Mutations in a nanobody modelled against a VOC family protein

The starting design was a 114-residue nanobody (VHH), placed against a VOC family protein from Pseudomonadota.

Target sequence: MSKLDLATSGKPVTYVYVTDVDRGLAFYRDTLGLSVVEGSADPYGCFLDLPGGLLRLTKMGDHQPSPHPVLGFEVADIAGTVAGLRGRGVTMDMFEGFGQDADGVATMPDGMKLAFFKDADGNALTLSQPA

Starting design: QVQLQESGGGLVQAGGSLRLSCAASGSTYGIHVNGWYRQAPGKQREFVAISVFGYTSQAGSVKGRFTISRDNAKNTVYLQMNSLEPEDTAVYYCNVQRDGGNYWGQGTQVTVSA

The predicted pose of the binder on its target:
Amino acid sequence: MSKLDLATSGKPVTYVYVTDVDRGLAFYRDTLGLSVVEGSADPYGCFLDLPGGLLRLTKMGDHQPSPHPVLGFEVADIAGTVAGLRGRGVTMDMFEGFGQDADGVATMPDGMKLAFFKDADGNALTLSQPA
Amino acid sequence: QVQLQESGGGLVQAGGSLRLSCAASGSTYGIHVNGWYRQAPGKQREFVAISVFGYTSQAGSVKGRFTISRDNAKNTVYLQMNSLEPEDTAVYYCNVQRDGGNYWGQGTQVTVSA
């Protein structure tokens, strides 16, 4: 049987809610370095390019952060990425007892590495480095 | 604003098992960092296990024997303790880390007899 086109060629769209689009852009465009899709701005937000997909940044004035991460990045060099984020003013989340190093990177038993941070609205984001 | 209540402690023989529960109430939305600590008489409280968005870590002394898990529908965190040793005897405390702060339960006694 043929696969659905979404499984073979669908481009994922991740929806992230923020209370203020300009503050959201300061984080996602300026701090993280994501590119705004030209012409995508509307009264409620805009789209940004992600590797392999899109981020829809949507204004919601009474938004409360999800209890779970809203976006994660798998990276080749998590130590380098964390250093870059910290150099741009991002505070990495620290959890007592989780075994994170001084920069906020934890190594799991299988060798996978993890780090956690938040956007300006408190939405949780993750980094992972495969074992 | 978060209240934590442990249960499931008791007396058990070495090699046995117990499951501790930690029920959360009050302002429980957004809890995703849950832990267990323990304190034996005359010793400092020590880390046992933590779950961060479902990723878990355990102290070396309990690795392979203790498992932390969560039932979101019940706002309850568990510590499954297998292959218990007399050295595991302690008061066990559950913990929530949120917004840079710590919330603690009252503790439950676990006693492991030889």
């Amino acid at each position: 049987m043929s696969k659905l086109d979404l499984a073979t060629s669908g481009k994922p769209v991740t929806y992230v809610y923020v209370t203020d689009v300009d503050r959201g852009l300061a984080f996602y465009r300026d701090t993280l370095g994501l590119s705004v899709v030209e012409g995508s701005a509307d009264p409620y937000g805009c789209f940004l390019d992600l590797p392999g997909g899109l981020l829809r940044l949507t204004k919601m004035g009474d938004h409360q952060p999800s209890p779970h991460p809203v976006l994660g990045f798998e990276v080749a060099d998590i130590a380098g990425t964390v250093a870059g984020l910290r150099g741009r003013g991002v505070t990495m989340d620290m959890f007592e007892g989780f075994g994170q190093d001084a920069d906020g990177v934890a190594t799991m038993p299988d060798g996978m590495k993890l780090a956690f941070f938040k956007d300006a609205d408190g939405n949780a984001l993750t980094l992972s480095q495969p074992a | 604003q978060v209240q934590l209540q442990e249960s499931g402690g008791g007396l058990v023989q070495a090699g046995g098992s117990l499951r501790l529960s930690c029920a959360a109430s009050g302002s429980t939305y957004g809890i995703h960092v849950n832990g267990w600590y323990r304190q034996a008489p005359g010793k400092q409280r020590e880390f046992v296990a933590i779950s961060v968005f479902g990723y878990t870590s355990q102290a070396g002394s309990v690795k392979g024997r203790f498992t932390i898990s969560r039932d979101n529908a019940k706002n309850t965190v568990y510590l499954q303790m297998n292959s218990l040793e007399p050295e595991d005897t302690a008061v066990y405390y559950c913990n929530v880390q949120r917004d840079g702060g710590n919330y603690w339960g009252q503790g439950t006694q676990v006693t492991v007899s030889a």

Residues are numbered sequentially along each chain, not by an antibody scheme. All structures and outcomes here were computed: each verdict came from a predicted interface, with no assay behind it.

The nanobody's CDR2 lay across a mostly nonpolar patch of target loops and strands. Ile50 met target Gly97 and Phe98; Val52 met Phe95, Phe98 and Phe116; Phe53 met Pro67, His68, Pro69 and Phe116; Tyr55 met Phe98, Met112, Leu114 and Phe116; and Ser57 met Phe98. In CDR1, Tyr29 rested on target Pro67 and Val33 on target Phe95. Framework Phe47 touched target Gly97, and Gln97 in CDR3 hydrogen-bonded to the backbone of target Glu96.

Each design below was made from the best one so far, called the parent, and compared with it.

1. Glutamine in place of Tyr55 was disfavored by the calculation. The tyrosine had covered target Phe98, Met112, Leu114 and Phe116, and without it the binder could not be placed reliably. A flexible, polar amide was probably a poor substitute for a flat ring on such a greasy surface. The parent was kept.

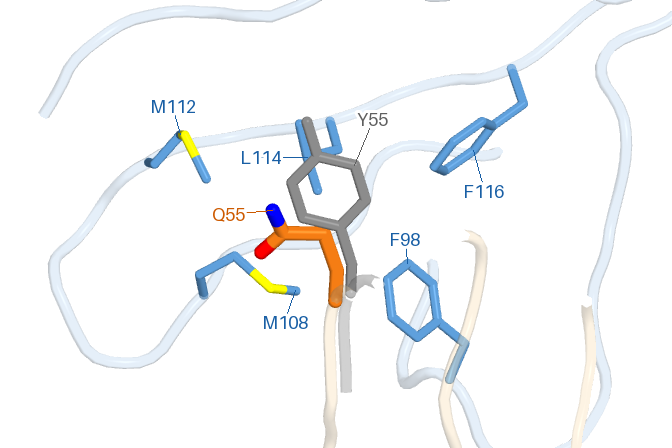
Glutamine in place of Tyr55 near target Phe98, Met112, Leu114 and Phe116, with the old side chain gray, the new one orange and target residues blue. The close-ups each come from a single predicted structure, whose polar contacts are dashed; the text follows the consensus of the predictions, so the two can differ.

2. With leucine in place of Val52, predicted affinity fell. Valine had sat among target Phe95, Phe98 and Phe116; the leucine design gave no trustworthy pose. Both side chains are nonpolar, so leucine's extra length and different branching may have been too much for the space between the rings. Valine stayed.

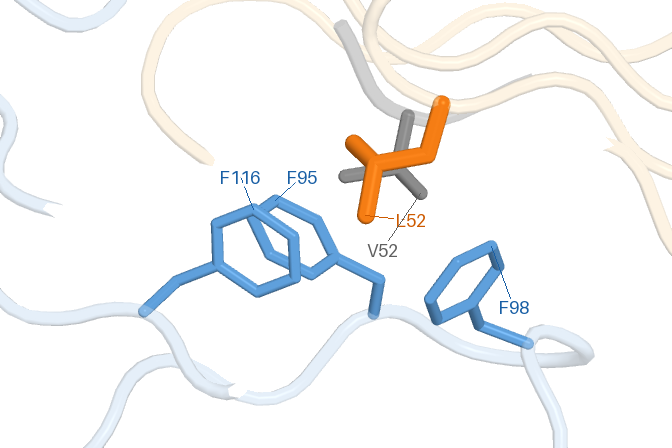
Leucine in place of Val52, with target Phe95, Phe98 and Phe116.

3. Serine in place of Gly30 left predicted affinity about the same. Glycine had grazed target Pro67, and serine found no consistent partner. Binder Tyr55 gained target Met108, while Ile50 lost target Gly97 and Gln97 lost target Glu96. Position 30 appeared peripheral, and the mutation was not kept.

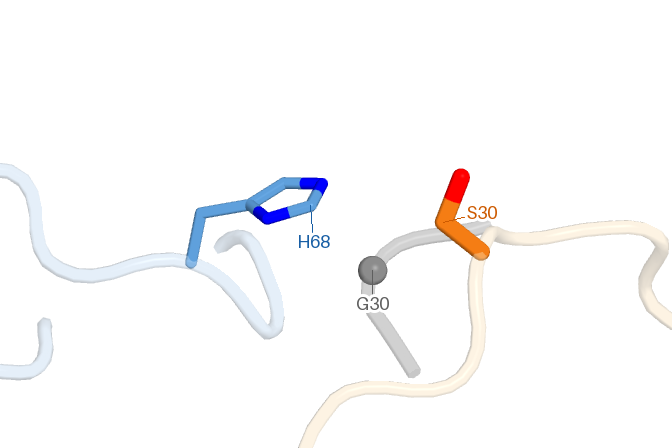
Serine in place of Gly30 near target His68, with the old binder laid onto the new pose.

4. A design with lysine in place of Tyr55, glycine in place of Gln97 and serine in place of Asn102 was predicted to bind far worse. No reliable pose emerged. It replaced the ring on the target's nonpolar patch with a charge, removed the side chain bonded to target Glu96, and altered a light touch on that glutamate. Losing the ring plausibly contributed, given design 1, but the effects could not be separated. All three were dropped.

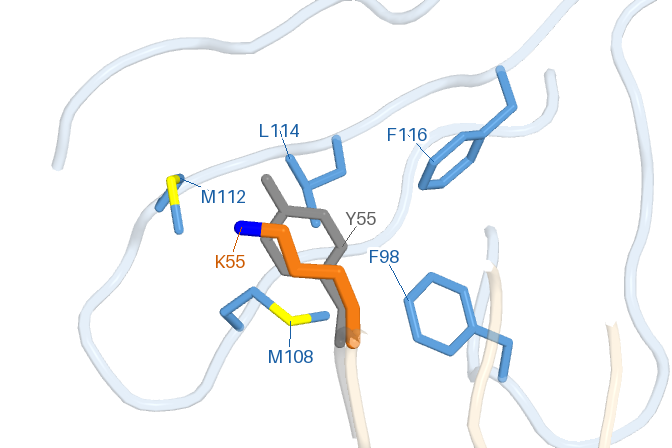
Lysine in place of Tyr55, laid onto the parent's pose beside target Phe98, Met112, Leu114 and Phe116.

5. Phenylalanine in place of Val33 was expected to give a weaker binder. Valine had packed against target Phe95, whereas the new design's placement was too uncertain to read. An aromatic partner can suit a phenylalanine, but here there may have been no room for one. The parent stood.

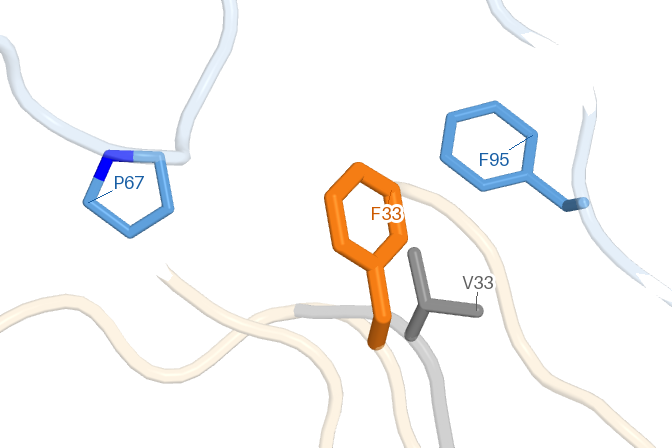
Phenylalanine in place of Val33, with target Pro67 and Phe95.

6. The calculation was indifferent to aspartate in place of Ser57. Serine had leaned on target Phe98; aspartate only brushed Phe98 and Pro109. Tolerance of a charge suggested a position open to solvent. Serine was retained.

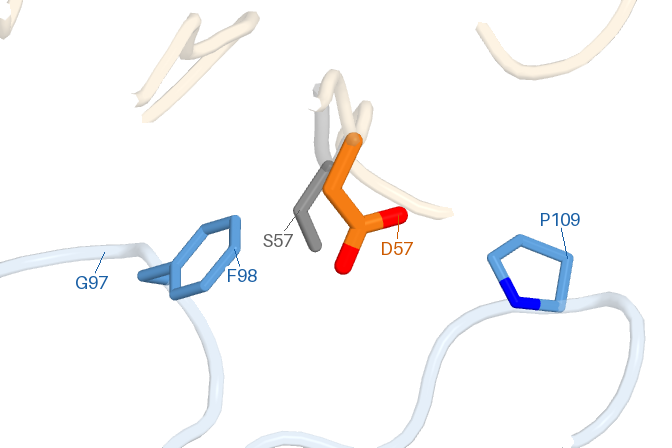
Aspartate in place of Ser57, with target Gly97, Phe98 and Pro109.

7. Tryptophan in place of Phe53, phenylalanine in place of Tyr55 and threonine in place of Ser57 together made little difference to predicted affinity. Trp53 kept the old ring's partners, and Phe55 held target Phe98, Met112 and Leu114 but lost Phe116. Thr57 hydrogen-bonded to the target's Gly97 backbone and packed against Phe98 and Met108, while binder Ile50 left Gly97. Swapping one aromatic for another seemed acceptable in this combination, though the parent remained.

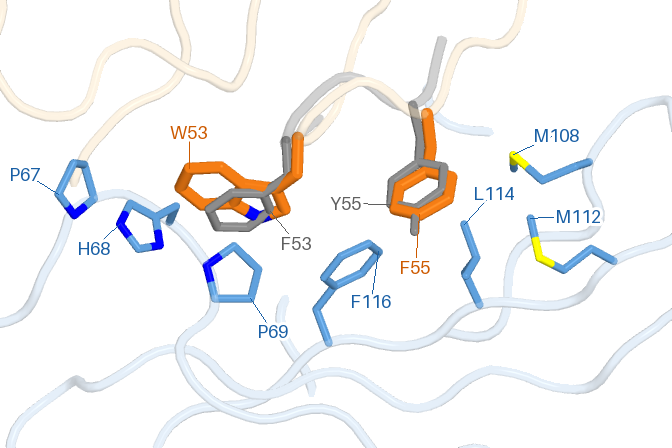
Tryptophan in place of Phe53 and phenylalanine in place of Tyr55, with target Pro67, His68, Pro69, Met112, Leu114 and Phe116.

8. With valine in place of Gly30, arginine in place of Thr56 and glycine in place of Asn102, predicted affinity held level. Positions 30 and 56 still only skimmed target Pro67 and Met108, respectively, and position 102 lost its faint contact with target Glu96. That glutamate exchanged binder Gln97 for a backbone hydrogen bond from Tyr37 and a salt bridge with Arg45; binder Ile50 also lost target Gly97. The gains and losses may have cancelled, and nothing was carried forward.

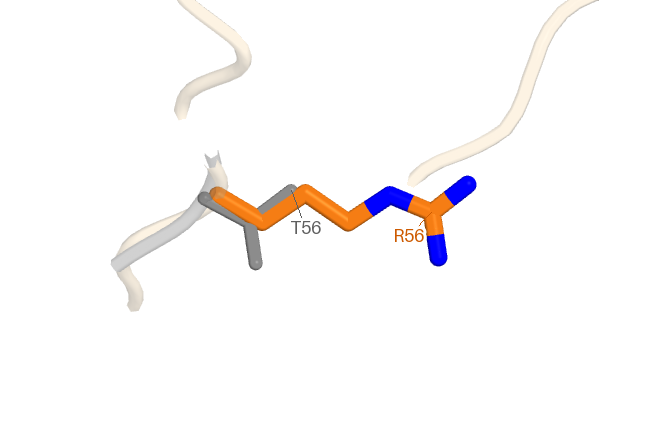
Arginine in place of Thr56, with no target residue close enough to be drawn.

9. Isoleucine in place of both Gly30 and Val33, with tyrosine in place of Ser57, was predicted to bind about as well as the parent. Ile30 made no lasting contact, Ile33 stayed on target Phe95, and Tyr57 added target Gly99 to Phe98. Isoleucine shares valine's branch next to the backbone, which may be why position 33 accepted it. The parent was unchanged.

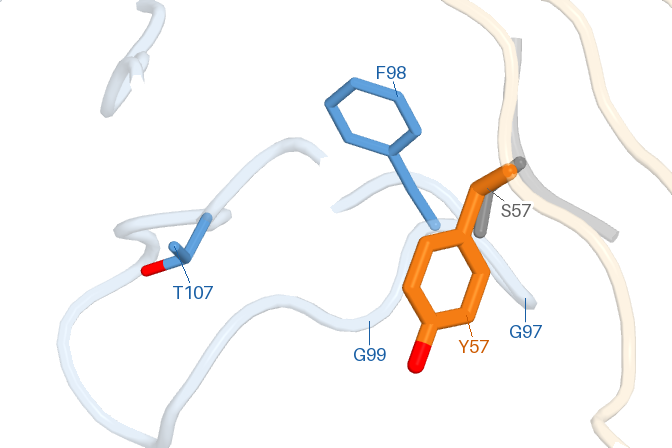
Tyrosine in place of Ser57, with target Gly97, Phe98, Gly99 and Thr107.

10. With alanine in place of His32, predicted affinity rose. Histidine had only grazed target Pro67, yet the smaller alanine packed against both Pro67 and His68. Binder Tyr29 gained target Ser66, Tyr37 gained Glu96 and Tyr55 gained Met108. In exchange, binder Ile50 left target Gly97, Phe53 left His68, and Gln97 lost its hydrogen bond to Glu96. Removing bulk probably let CDR1 settle against the target loop. This design became the parent.

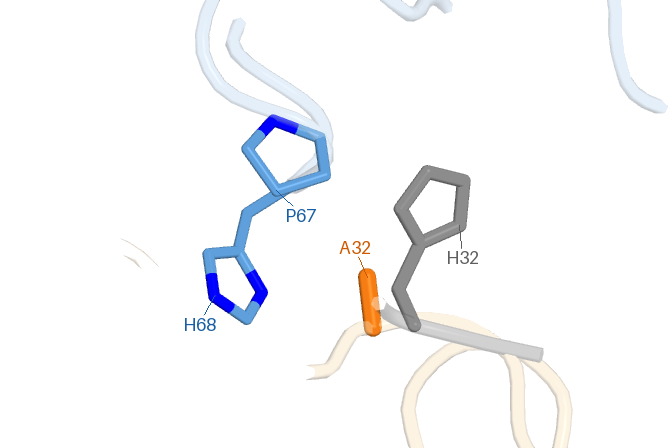
Alanine in place of His32, with target Pro67 and His68.

11. With lysine in place of Ala32, predicted affinity fell sharply. Lysine kept target Pro67, lost His68 and brought its positive charge close to target Lys118. The new contacts of binder Tyr29, Tyr37 and Tyr55 disappeared too. Both bulk and charge repulsion were likely at work, and alanine stayed.

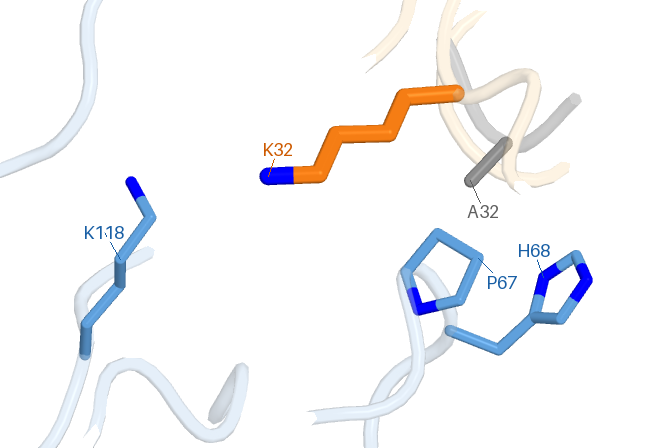
Lysine in place of Ala32, with target Pro67, His68 and Lys118.

12. Isoleucine in place of Gly30, tryptophan in place of Tyr55 and histidine in place of Ser57 were, as a set, neither favored nor disfavored by the calculation. Ile30 brushed target Pro67 and His68. Trp55 added target Phe116 to Phe98, Met108 and Leu114, while His57 kept Phe98 but lacked the hydrogen bond that serine now made to the target's Gly97 backbone. Binder Phe53 and Gln97 gained contacts as Tyr29 and Tyr37 lost them. An aromatic at 55 again seemed acceptable, but the set was not adopted.

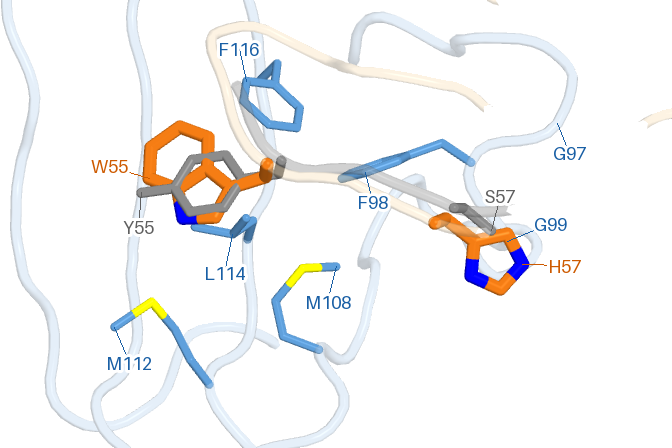
Tryptophan in place of Tyr55 and histidine in place of Ser57, with target Gly97, Phe98, Met108, Leu114 and Phe116.

13. Leucine in place of Val33 was predicted to bind worse. It still packed against target Phe95, and only the contact of binder Tyr29 with target Ser66 was lost, so the contacts explained little. Since its isomer isoleucine had been tolerated in design 9, shape may have mattered as well as size. Valine was kept.

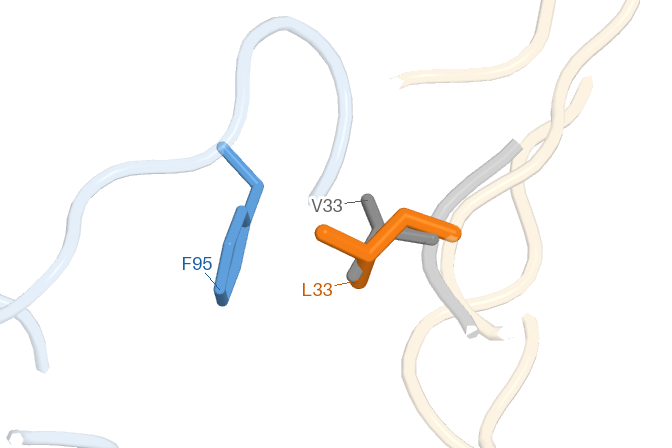
Leucine in place of Val33, with target Phe95.

14. Tyrosine in place of Val33, histidine in place of Ile50 and isoleucine in place of Phe53 were strongly disfavored by the calculation. The original residues had met target Phe95, Phe98, and Pro69 with Phe116, respectively; afterwards no dependable pose was found. A ring at 33 may have crowded the site, as suspected in design 5, but added polarity at 50 or the missing ring at 53 could also have contributed. None was retained.

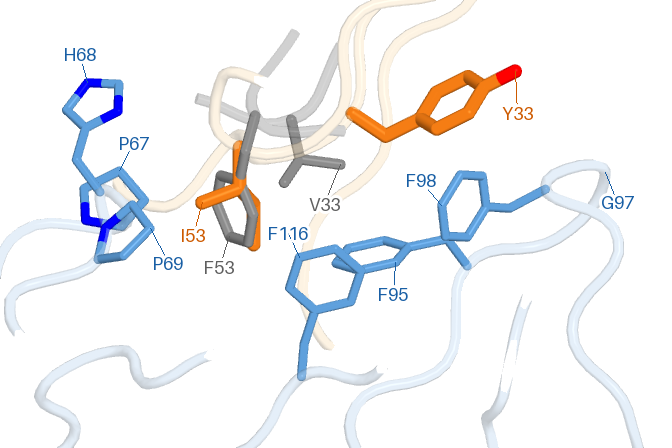
Isoleucine in place of Phe53 and tyrosine in place of Val33, with target Pro67, Pro69, Phe95 and Phe116.

15. Threonine in place of Phe53 was expected to make a much weaker binder. It kept target Pro69 but no longer reached Phe116. Binder Gln97 regained its hydrogen bond to target Glu96, while Tyr29, Tyr37 and Arg98 lost target Ser66, Glu96 and Pro67, respectively. A short, polar side chain apparently could not bridge the target's loop and strand. The parent stood.

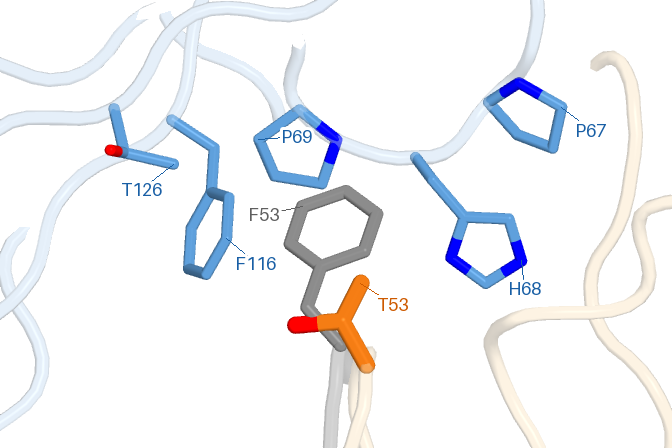
Threonine in place of Phe53, with target Pro69, Phe116 and Thr126.

16. Predicted affinity decreased with leucine in place of Phe53. Leucine held target Pro69 and Phe116 and added His68, although binder Tyr29 and Arg98 both left target Pro67. The penalty was milder than threonine's, suggesting that nonpolar bulk helped but a flat ring suited the site better. Phenylalanine stayed.

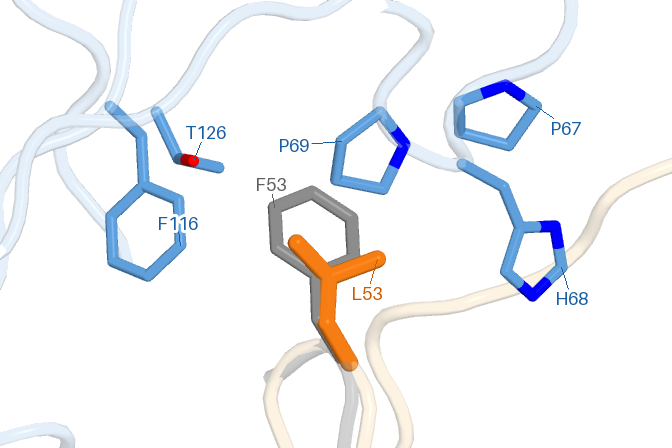
Leucine in place of Phe53, with target His68, Pro69 and Phe116.

17. Asparagine in place of Gly30 did not appreciably move predicted affinity. Like glycine, it merely grazed target Pro67. Binder Tyr29 lost its packing with target Ser66 and Pro67 at no evident cost, hinting that those contacts were dispensable. The mutation was set aside.

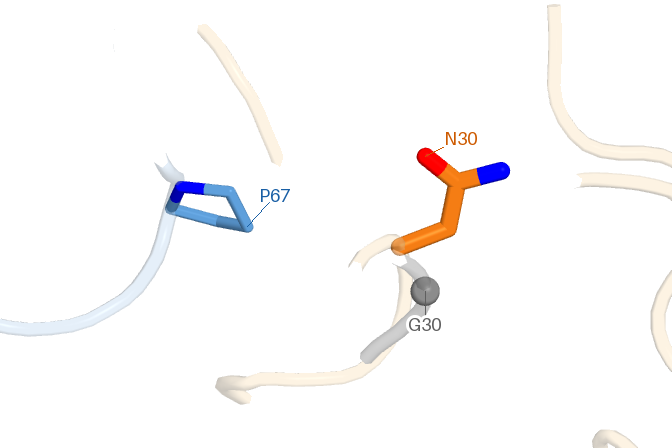
Asparagine in place of Gly30, with target Pro67.

18. A design with leucine in place of Tyr29, tyrosine in place of Phe53 and glutamine in place of Asp99 was predicted to bind better. Leu29 kept target Pro67 without the former Ser66 contact or backbone hydrogen bond to His68, and binder Arg98 left Pro67. Tyr53 preserved packing on target Pro69 and Phe116 and extended to Thr126. Gln99 lightly touched target Pro65, Asp121 and Gly122, where aspartate had had no steady partner. The longer ring or the removal of a negative charge near target Asp121 may have helped, but no mutation was tested alone. All three were carried forward.

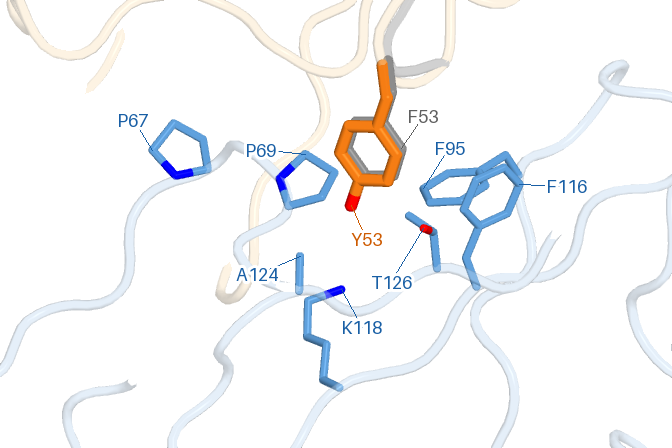
Tyrosine in place of Phe53, with target Pro69, Phe116 and Thr126 among its neighbors.

Design 18 was the best overall, differing from the start by Leu29, Ala32, Tyr53 and Gln99. It was predicted to bind far better than the starting design, with moderate confidence in the modelled interface.

Final design: QVQLQESGGGLVQAGGSLRLSCAASGSTLGIAVNGWYRQAPGKQREFVAISVYGYTSQAGSVKGRFTISRDNAKNTVYLQMNSLEPEDTAVYYCNVQRQGGNYWGQGTQVTVSA

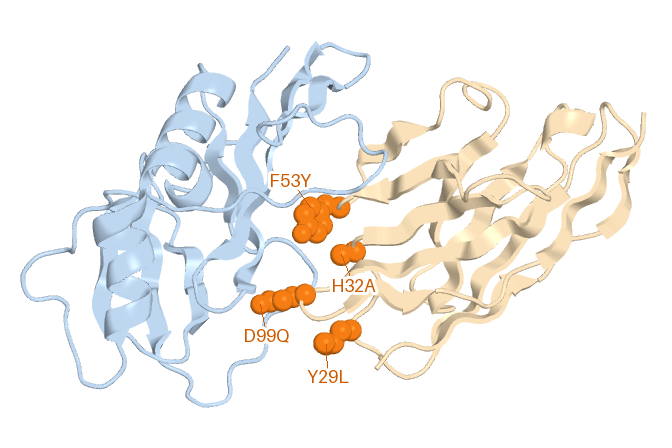
The final complex, with the target pale blue, the binder pale orange and side chains that differ from the start as orange spheres.

For this target, the predictions favored nonpolar side chains closely fitted to the patch around its Phe95, Phe98 and Phe116. Binder positions 53 and 55 did best with aromatic rings, the first bridging target Pro69 and Phe116, the second covering Phe98, Met112 and Leu114. Valine was preferred at 52, among the phenylalanines, and a compact, beta-branched residue at 33, against target Phe95. Alanine suited 32, beside target Pro67 and His68. Binder Tyr37, Phe47 and Ile50 supported the final interface along target Glu96 to Phe98, but were not tested individually. Positions 30 and 57 accepted varied side chains without a predicted gain.

The predictions argued against leucine at 33 or 52, a ring at 33, nonaromatic residues at 53 or 55, and a long, positive side chain at 32 near target Lys118.